# Nanobody substitutions against a Moraxella Sel1 repeat protein

Target, a Sel1 repeat family protein from Moraxella (possibly a single domain): MYNLAVAYFQGDGIQQNYQKAQAWYQKAADMGHASAKYNLGSMYFYGQGVAANQSHALALWQQAAKQGNAKAAHNIGVYYYKSNLEQNKAAAKQWFLVSCQLGLSDGCIKHDNFDKLTTN

Starting nanobody: EVQLVESGGGVVQPGRSLRLSCAASGFTSSDYSMHWVRQAPGKGLEWIGNIILFNIKNYNPSLKSLVTISRDDSTNTLYLQMNSLRAEDTAIYYCARKRRGQPPLGIGNFDSWGKGTLVTVSS

Predicted complex (target, then binder):
Amino acid sequence: MYNLAVAYFQGDGIQQNYQKAQAWYQKAADMGHASAKYNLGSMYFYGQGVAANQSHALALWQQAAKQGNAKAAHNIGVYYYKSNLEQNKAAAKQWFLVSCQLGLSDGCIKHDNFDKLTTN
Amino acid sequence: EVQLVESGGGVVQPGRSLRLSCAASGFTSSDYSMHWVRQAPGKGLEWIGNIILFNIKNYNPSLKSLVTISRDDSTNTLYLQMNSLRAEDTAIYYCARKRRGQPPLGIGNFDSWGKGTLVTVSS
């Protein structure tokens, strides 16, 4: 399930198809596959093969992070950081710390340098 | 000074439950991935599981149904609840702190350890 979703997403050995990638990621995510939840969350966040739904993306990333996916935790941190709300800045810093604790060095860097991060 | 102190070990009958504690000092335990590890007599280290911020937890699949890790942030103390104990659960139990930015699962990259607490499961 997961490997087939990746193949459709990348066009590796078959023609790229985001709708089919989403369908296979959904099946793998329903089976509890953490990387599938992470990738499916990114598809919903950017509207790849599905209509964009950032609330659903966030929920999928939280599930993936709870299963040890550091990139999902990092993306949650970025989401909160870009909101520019003061209460979300604390959440952003905490989610960067989660990504760090899950082994992603970019999460450590963003957490440790949080007050120096630039907003566009 | 970073310190980790395990307690709660002892002799327990098979089928019973036991809760171990790990008092952390010199750092905030929620800032790190905190782990439980055990070593049975004559065996290598066996990873039990970890806990990070927001009580996110991962367990060794072979132990998942038998153990629960928790943390009390107000006392900076970690816990290992073990249920349905068996003779093969006899071991020295350690808590350990993993270096930040390291792979979160399994043995390795620990920068601080407790002295351990002995659990003996004996009929």

The site lay mainly on the target helix carrying Q94 to L102, flanked by target A65 to G68 and by target G103, C108, H111 and D112. The nanobody's CDR1 hydrogen-bonded to target Q101, CDR2 lay against the helix and target K66, and CDR3 reached target C100, L102 and D112.

All structures and outcomes here were computed, and none was measured. Numbering is sequential along each chain, and residues not marked as the target's belong to the binder. Each design was built on the current lead and compared with it.

## CDR3 and CDR1 around target Q101 and L102

P104→S replaced a CDR3 proline that rested on target L102. With this substitution, predicted affinity increased, and the design became the current lead. Serine kept the same contact, so the gain may have come from freeing the backbone from the proline ring.

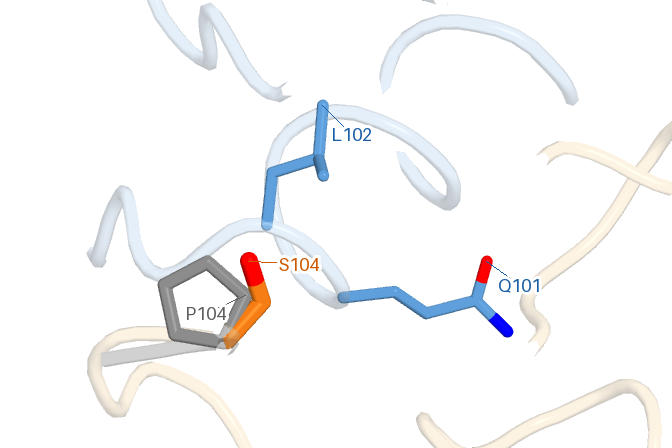
P104→S beside target Q101 and L102, with the old side chain gray, the new one orange and target residues blue. Throughout, dashed lines are the polar contacts of just the one model drawn; only those that persist from model to model count as bonds in the text.

Y32→L/P103→Y changed a tyrosine that grazed target Q101 and a proline that grazed target L102 and G103. This form was predicted to grip the target far less tightly. It could not be placed reliably, and neither substitution could be blamed alone.

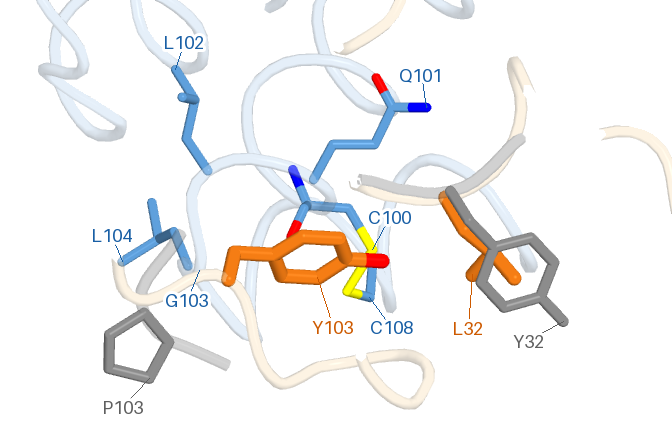
Y32→L/P103→Y laid onto the earlier pose, with target C100 to L104 and C108.

S33→R/N58→V altered a serine at the edge of target Q101 and a CDR2 asparagine that brushed target K66, Q67 and G68. The modelled hold loosened greatly, and no dependable pose emerged. Arginine may have been too bulky beside target Q101, though valine could also have contributed.

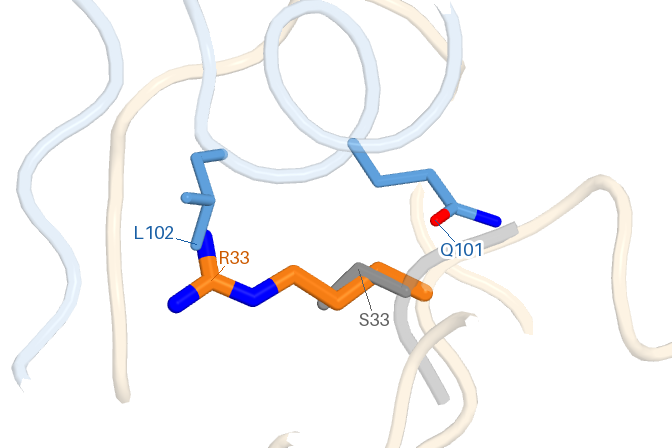
S33→R with target Q101 and L102.

S33→A removed the hydroxyl from that same serine beside target Q101. The computed interaction roughly matched that of the current lead, which kept serine. Alanine touched target Q101 just as lightly, suggesting that the hydroxyl added little.

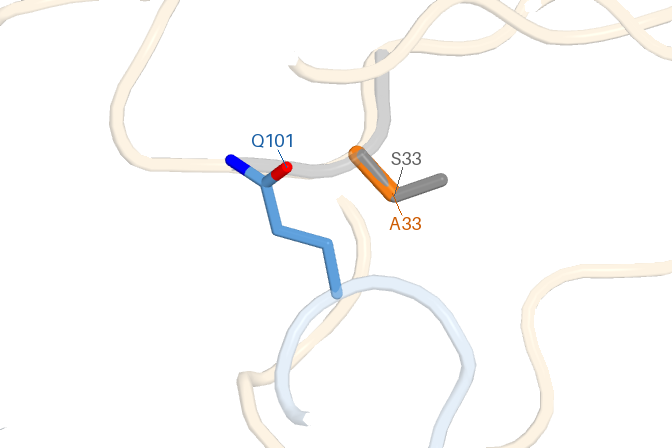
S33→A with target Q101.

## CDR3 along target C100 to D112

G101→R put a long, charged side chain on a glycine that, in the current lead, skimmed target C100, G103 and C108. The substitution appeared unfavorable to predicted binding. Arginine lay against target D112 and formed a salt bridge with it, but R100 lost its packing on target C100, as did I56 on target W95. Making room for arginine probably shifted the binder.

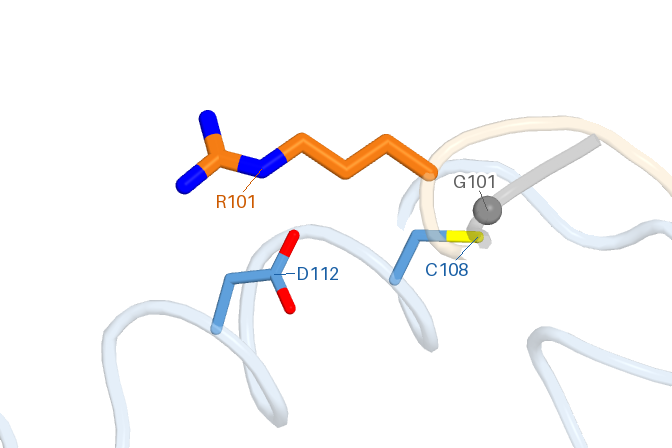
G101→R with target C108 and D112, the old binder laid onto the new pose.

G101→A added only a methyl group to that glycine near target C100. Modelled with the target, this variant seemed a much weaker binder and had no trustworthy pose. The loop may have needed the close approach or unusual backbone angles that glycine allows.

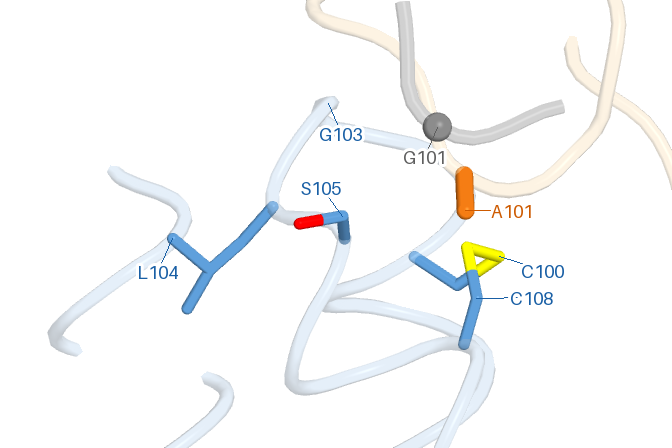
G101→A laid onto the earlier pose, with target C100, G103, L104, S105 and C108.

S104→L enlarged the serine that sat against target L102. Predicted affinity fell sharply. Leucine found no lasting contact and I56 came away from target W95, although R100 gained a hydrogen bond to target H111. Compact size apparently mattered more here than hydrophobicity.

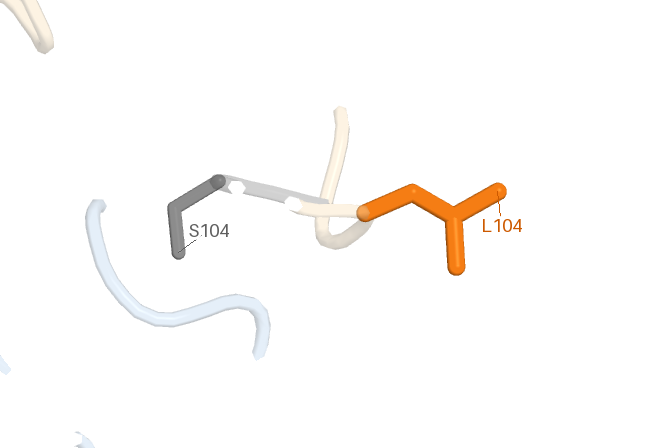
S104→L, the old binder laid onto the new pose, with no target residue near enough to draw.

## The loops along target Q94 to G103

Y32→S/F54→H changed the tyrosine bordering target Q101 and a phenylalanine nestled against target Q94, W95 and V98. This form was expected to grip less tightly. Both new residues kept the old contacts, which left the result unexplained. The more polar histidine may have suited that largely hydrophobic patch less well, or the tyrosine may have supported CDR1.

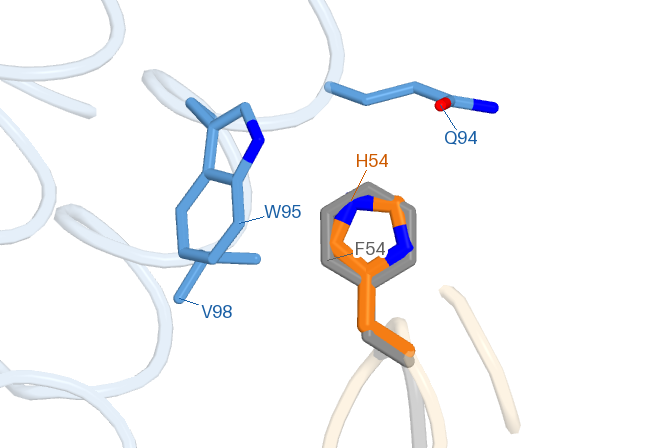
F54→H with target Q94, W95 and V98.

S29→L/Q102→S replaced a serine with no stable target contact and a glutamine that lightly touched target Q101, L102 and G103. The predicted hold tightened, and both substitutions joined P104→S in the current lead. L29 remained without a partner, while the S102 backbone hydrogen-bonded to the backbone of target G103. That bond may have helped, but neither substitution was tried alone.

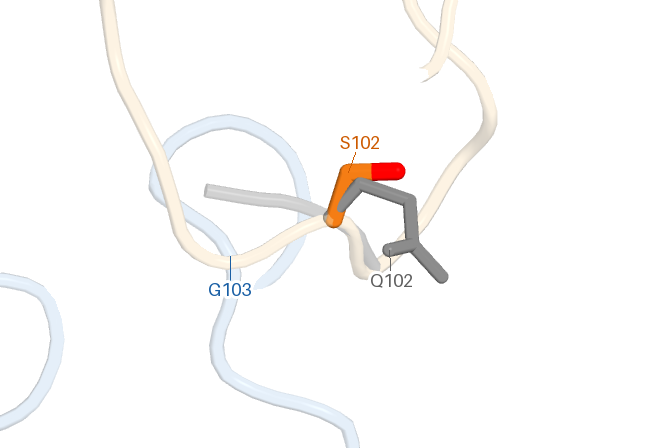
Q102→S with target G103.

## CDR3 at target C100 and D112

G101→H replaced the glycine, whose backbone in the current lead hydrogen-bonded to that of target C100. The computed interaction was weaker than the lead's. Histidine packed against target D112 and hydrogen-bonded to it, but R100 left target C100 and the S102 bond to target G103 disappeared. As with arginine, reaching target D112 seemed to repay only part of the cost of losing glycine.

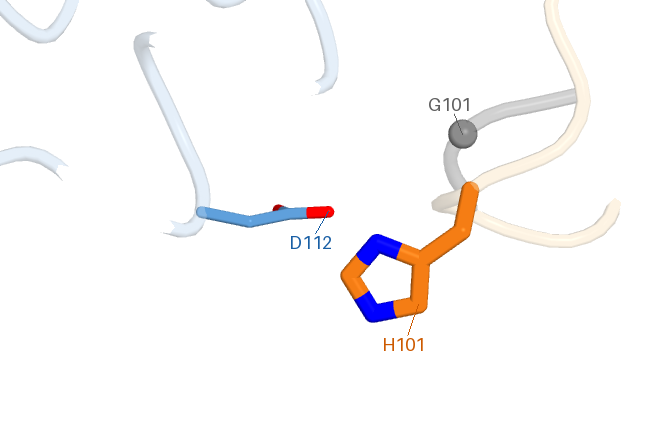
G101→H with target D112, the old binder laid onto the new pose.

R100→F removed an arginine that leaned on target C100 and formed a salt bridge with target D112. The substitution appeared highly unfavorable to modelled binding. Phenylalanine packed against target L97, C100 and C108, but the salt bridge was gone, along with the backbone bonds from G101 to target C100 and from S102 to target G103. Hydrophobic contact was probably a poor replacement for this polar network.

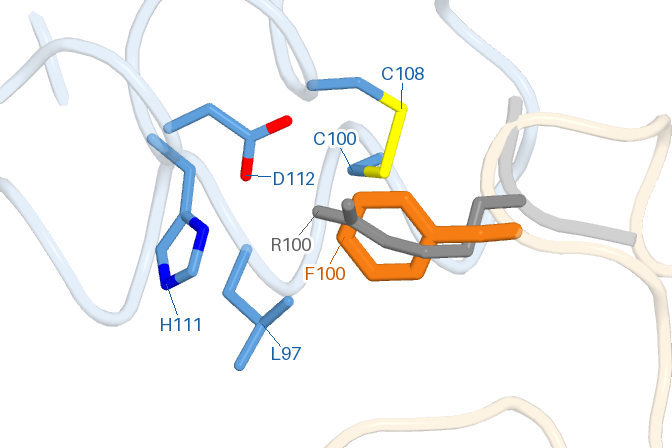
R100→F with target L97, C100, C108, H111 and D112.

## CDR1 and CDR2, from target Q101 to K66

D31→G/I56→V trimmed an aspartate whose backbone bonded to target Q101 and an isoleucine lying against target K66. In the modelled complex, the variant seemed a weaker binder. Both contacts survived, but the S102 bond to target G103 did not. A more flexible CDR1 or a smaller packing surface at position 56 could have been responsible.

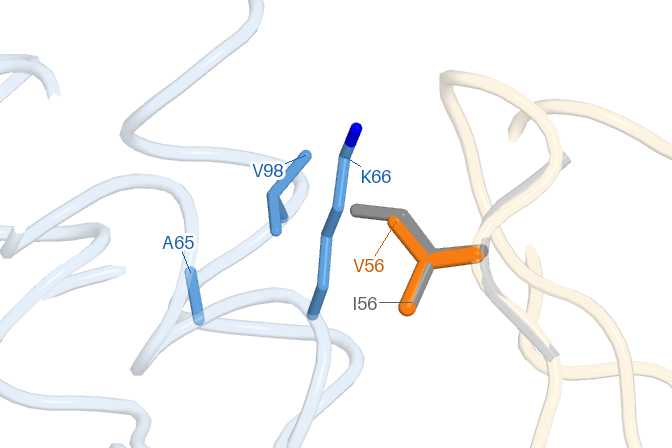
I56→V with target A65, K66 and V98.

L53→I moved the branch point of a leucine that covered target Q94, L97 and V98 and bonded through its backbone to target Q101. Expected affinity dropped steeply. Isoleucine kept that bond and packed against target V98 and Q101, but no longer against target Q94 and L97. The S102 bond to target G103 was also lost. Because the two residues are isomers, shape was the likely cause.

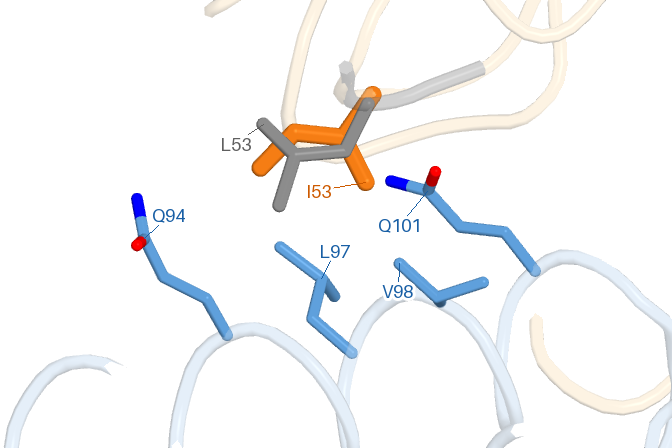
L53→I with target Q94, L97, V98 and Q101.

N58→F put an aromatic ring in place of the asparagine that only brushed target K66, Q67 and G68. This form was predicted to grip more tightly and became the current lead. Phenylalanine packed against those residues and target L102, probably filling space that asparagine had left open. The gain came despite loss of the S102 bond to target G103, suggesting that this bond was dispensable.

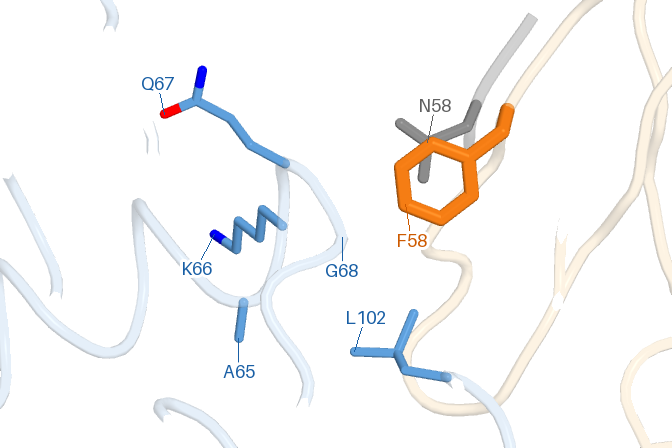
N58→F with target A65 to G68 and L102.

## The CDR3 periphery, CDR1 and the target K66 patch

N109→D added a negative charge at a CDR3 position with no persistent target contact. The predicted hold was essentially unchanged, and the current lead kept asparagine. Aspartate made no lasting contact either, which probably explained the lack of effect.

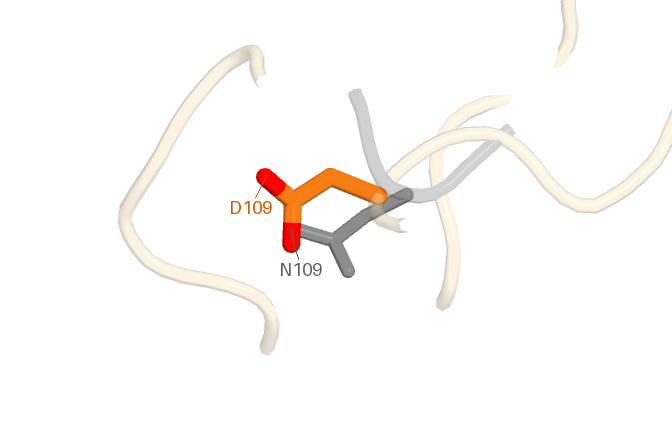
N109→D, with no target residue near enough to draw.

S33→F placed a large ring where serine had grazed target Q101. Carrying it, the binder formed a far weaker computed interaction than the current lead and could not be positioned with confidence. Together with the alanine and arginine designs, this suggested room for only a small side chain.

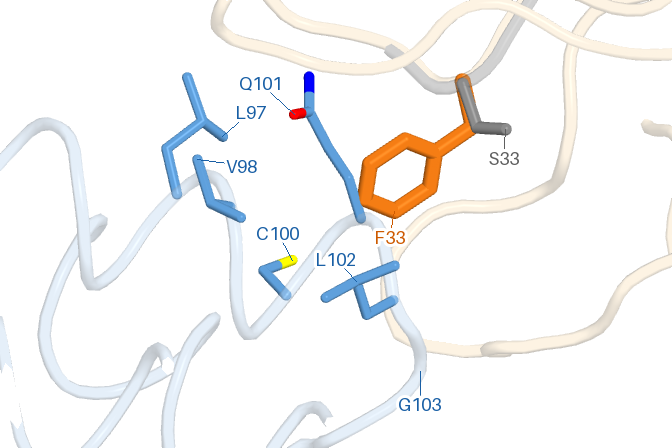
S33→F laid onto the earlier pose, with target L97, V98 and C100 to G103.

I56→D/F58→T made two hydrophobic residues polar: the isoleucine on target K66 and the phenylalanine spanning target K66, Q67, G68 and L102. The pair appeared strongly unfavorable to predicted binding. Aspartate scarcely reached target K66 despite its opposite charge, and threonine held no stable contact. Lost packing was the likely reason, though each substitution's share was unknown.

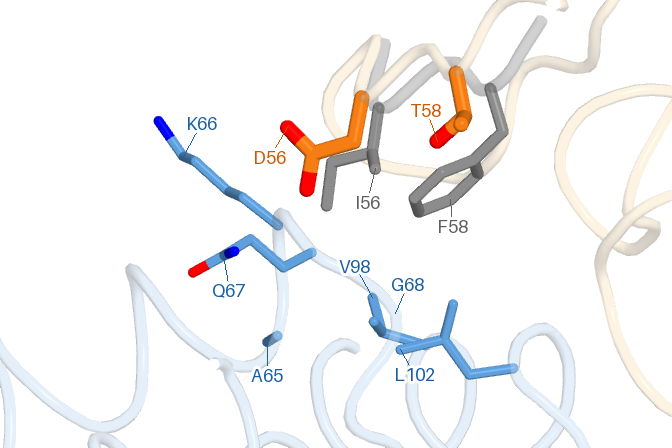
I56→D/F58→T with target A65 to G68, V98 and L102.

## The whole interface

The best design carried S29→L/N58→F/Q102→S/P104→S. It was predicted to bind far better than the starting nanobody, with moderate confidence in the modelled interface.

Final sequence: EVQLVESGGGVVQPGRSLRLSCAASGFTLSDYSMHWVRQAPGKGLEWIGNIILFNIKFYNPSLKSLVTISRDDSTNTLYLQMNSLRAEDTAIYYCARKRRGSPSLGIGNFDSWGKGTLVTVSS

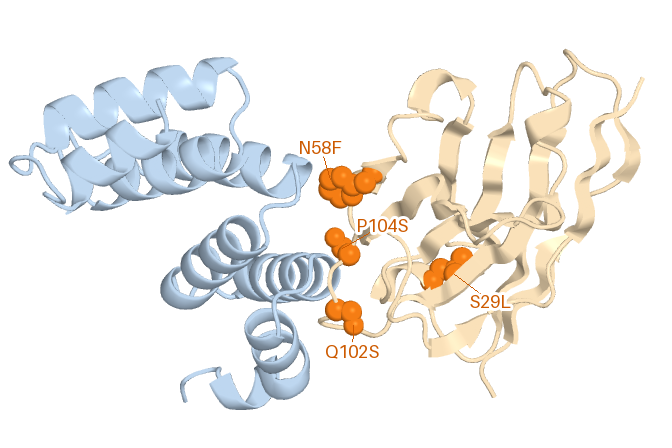
The final complex, with the target pale blue, the binder pale orange and side chains that differ from the start as orange spheres.

The predictions favored a binder that met target Q101 with backbone hydrogen bonds from S30, D31 and L53 and covered the nearby surface with hydrophobic CDR2 side chains. These were I52 on target Q101 and L102, L53 and F54 along target Q94 to V98, I56 on target K66, and an aromatic F58 linking target K66 to G68 with target L102. In CDR3 they favored arginine at 100 for target H111 and D112, glycine at 101 for the backbone bond to target C100, and a small serine at 104 against target L102. L29 and S102 were supported only as a pair.

The predictions argued against bulk at binder positions 33 and 104, a side chain at 101, β-branching at 53, trading the charge at 100 for a hydrophobic ring, and making 56 and 58 polar together.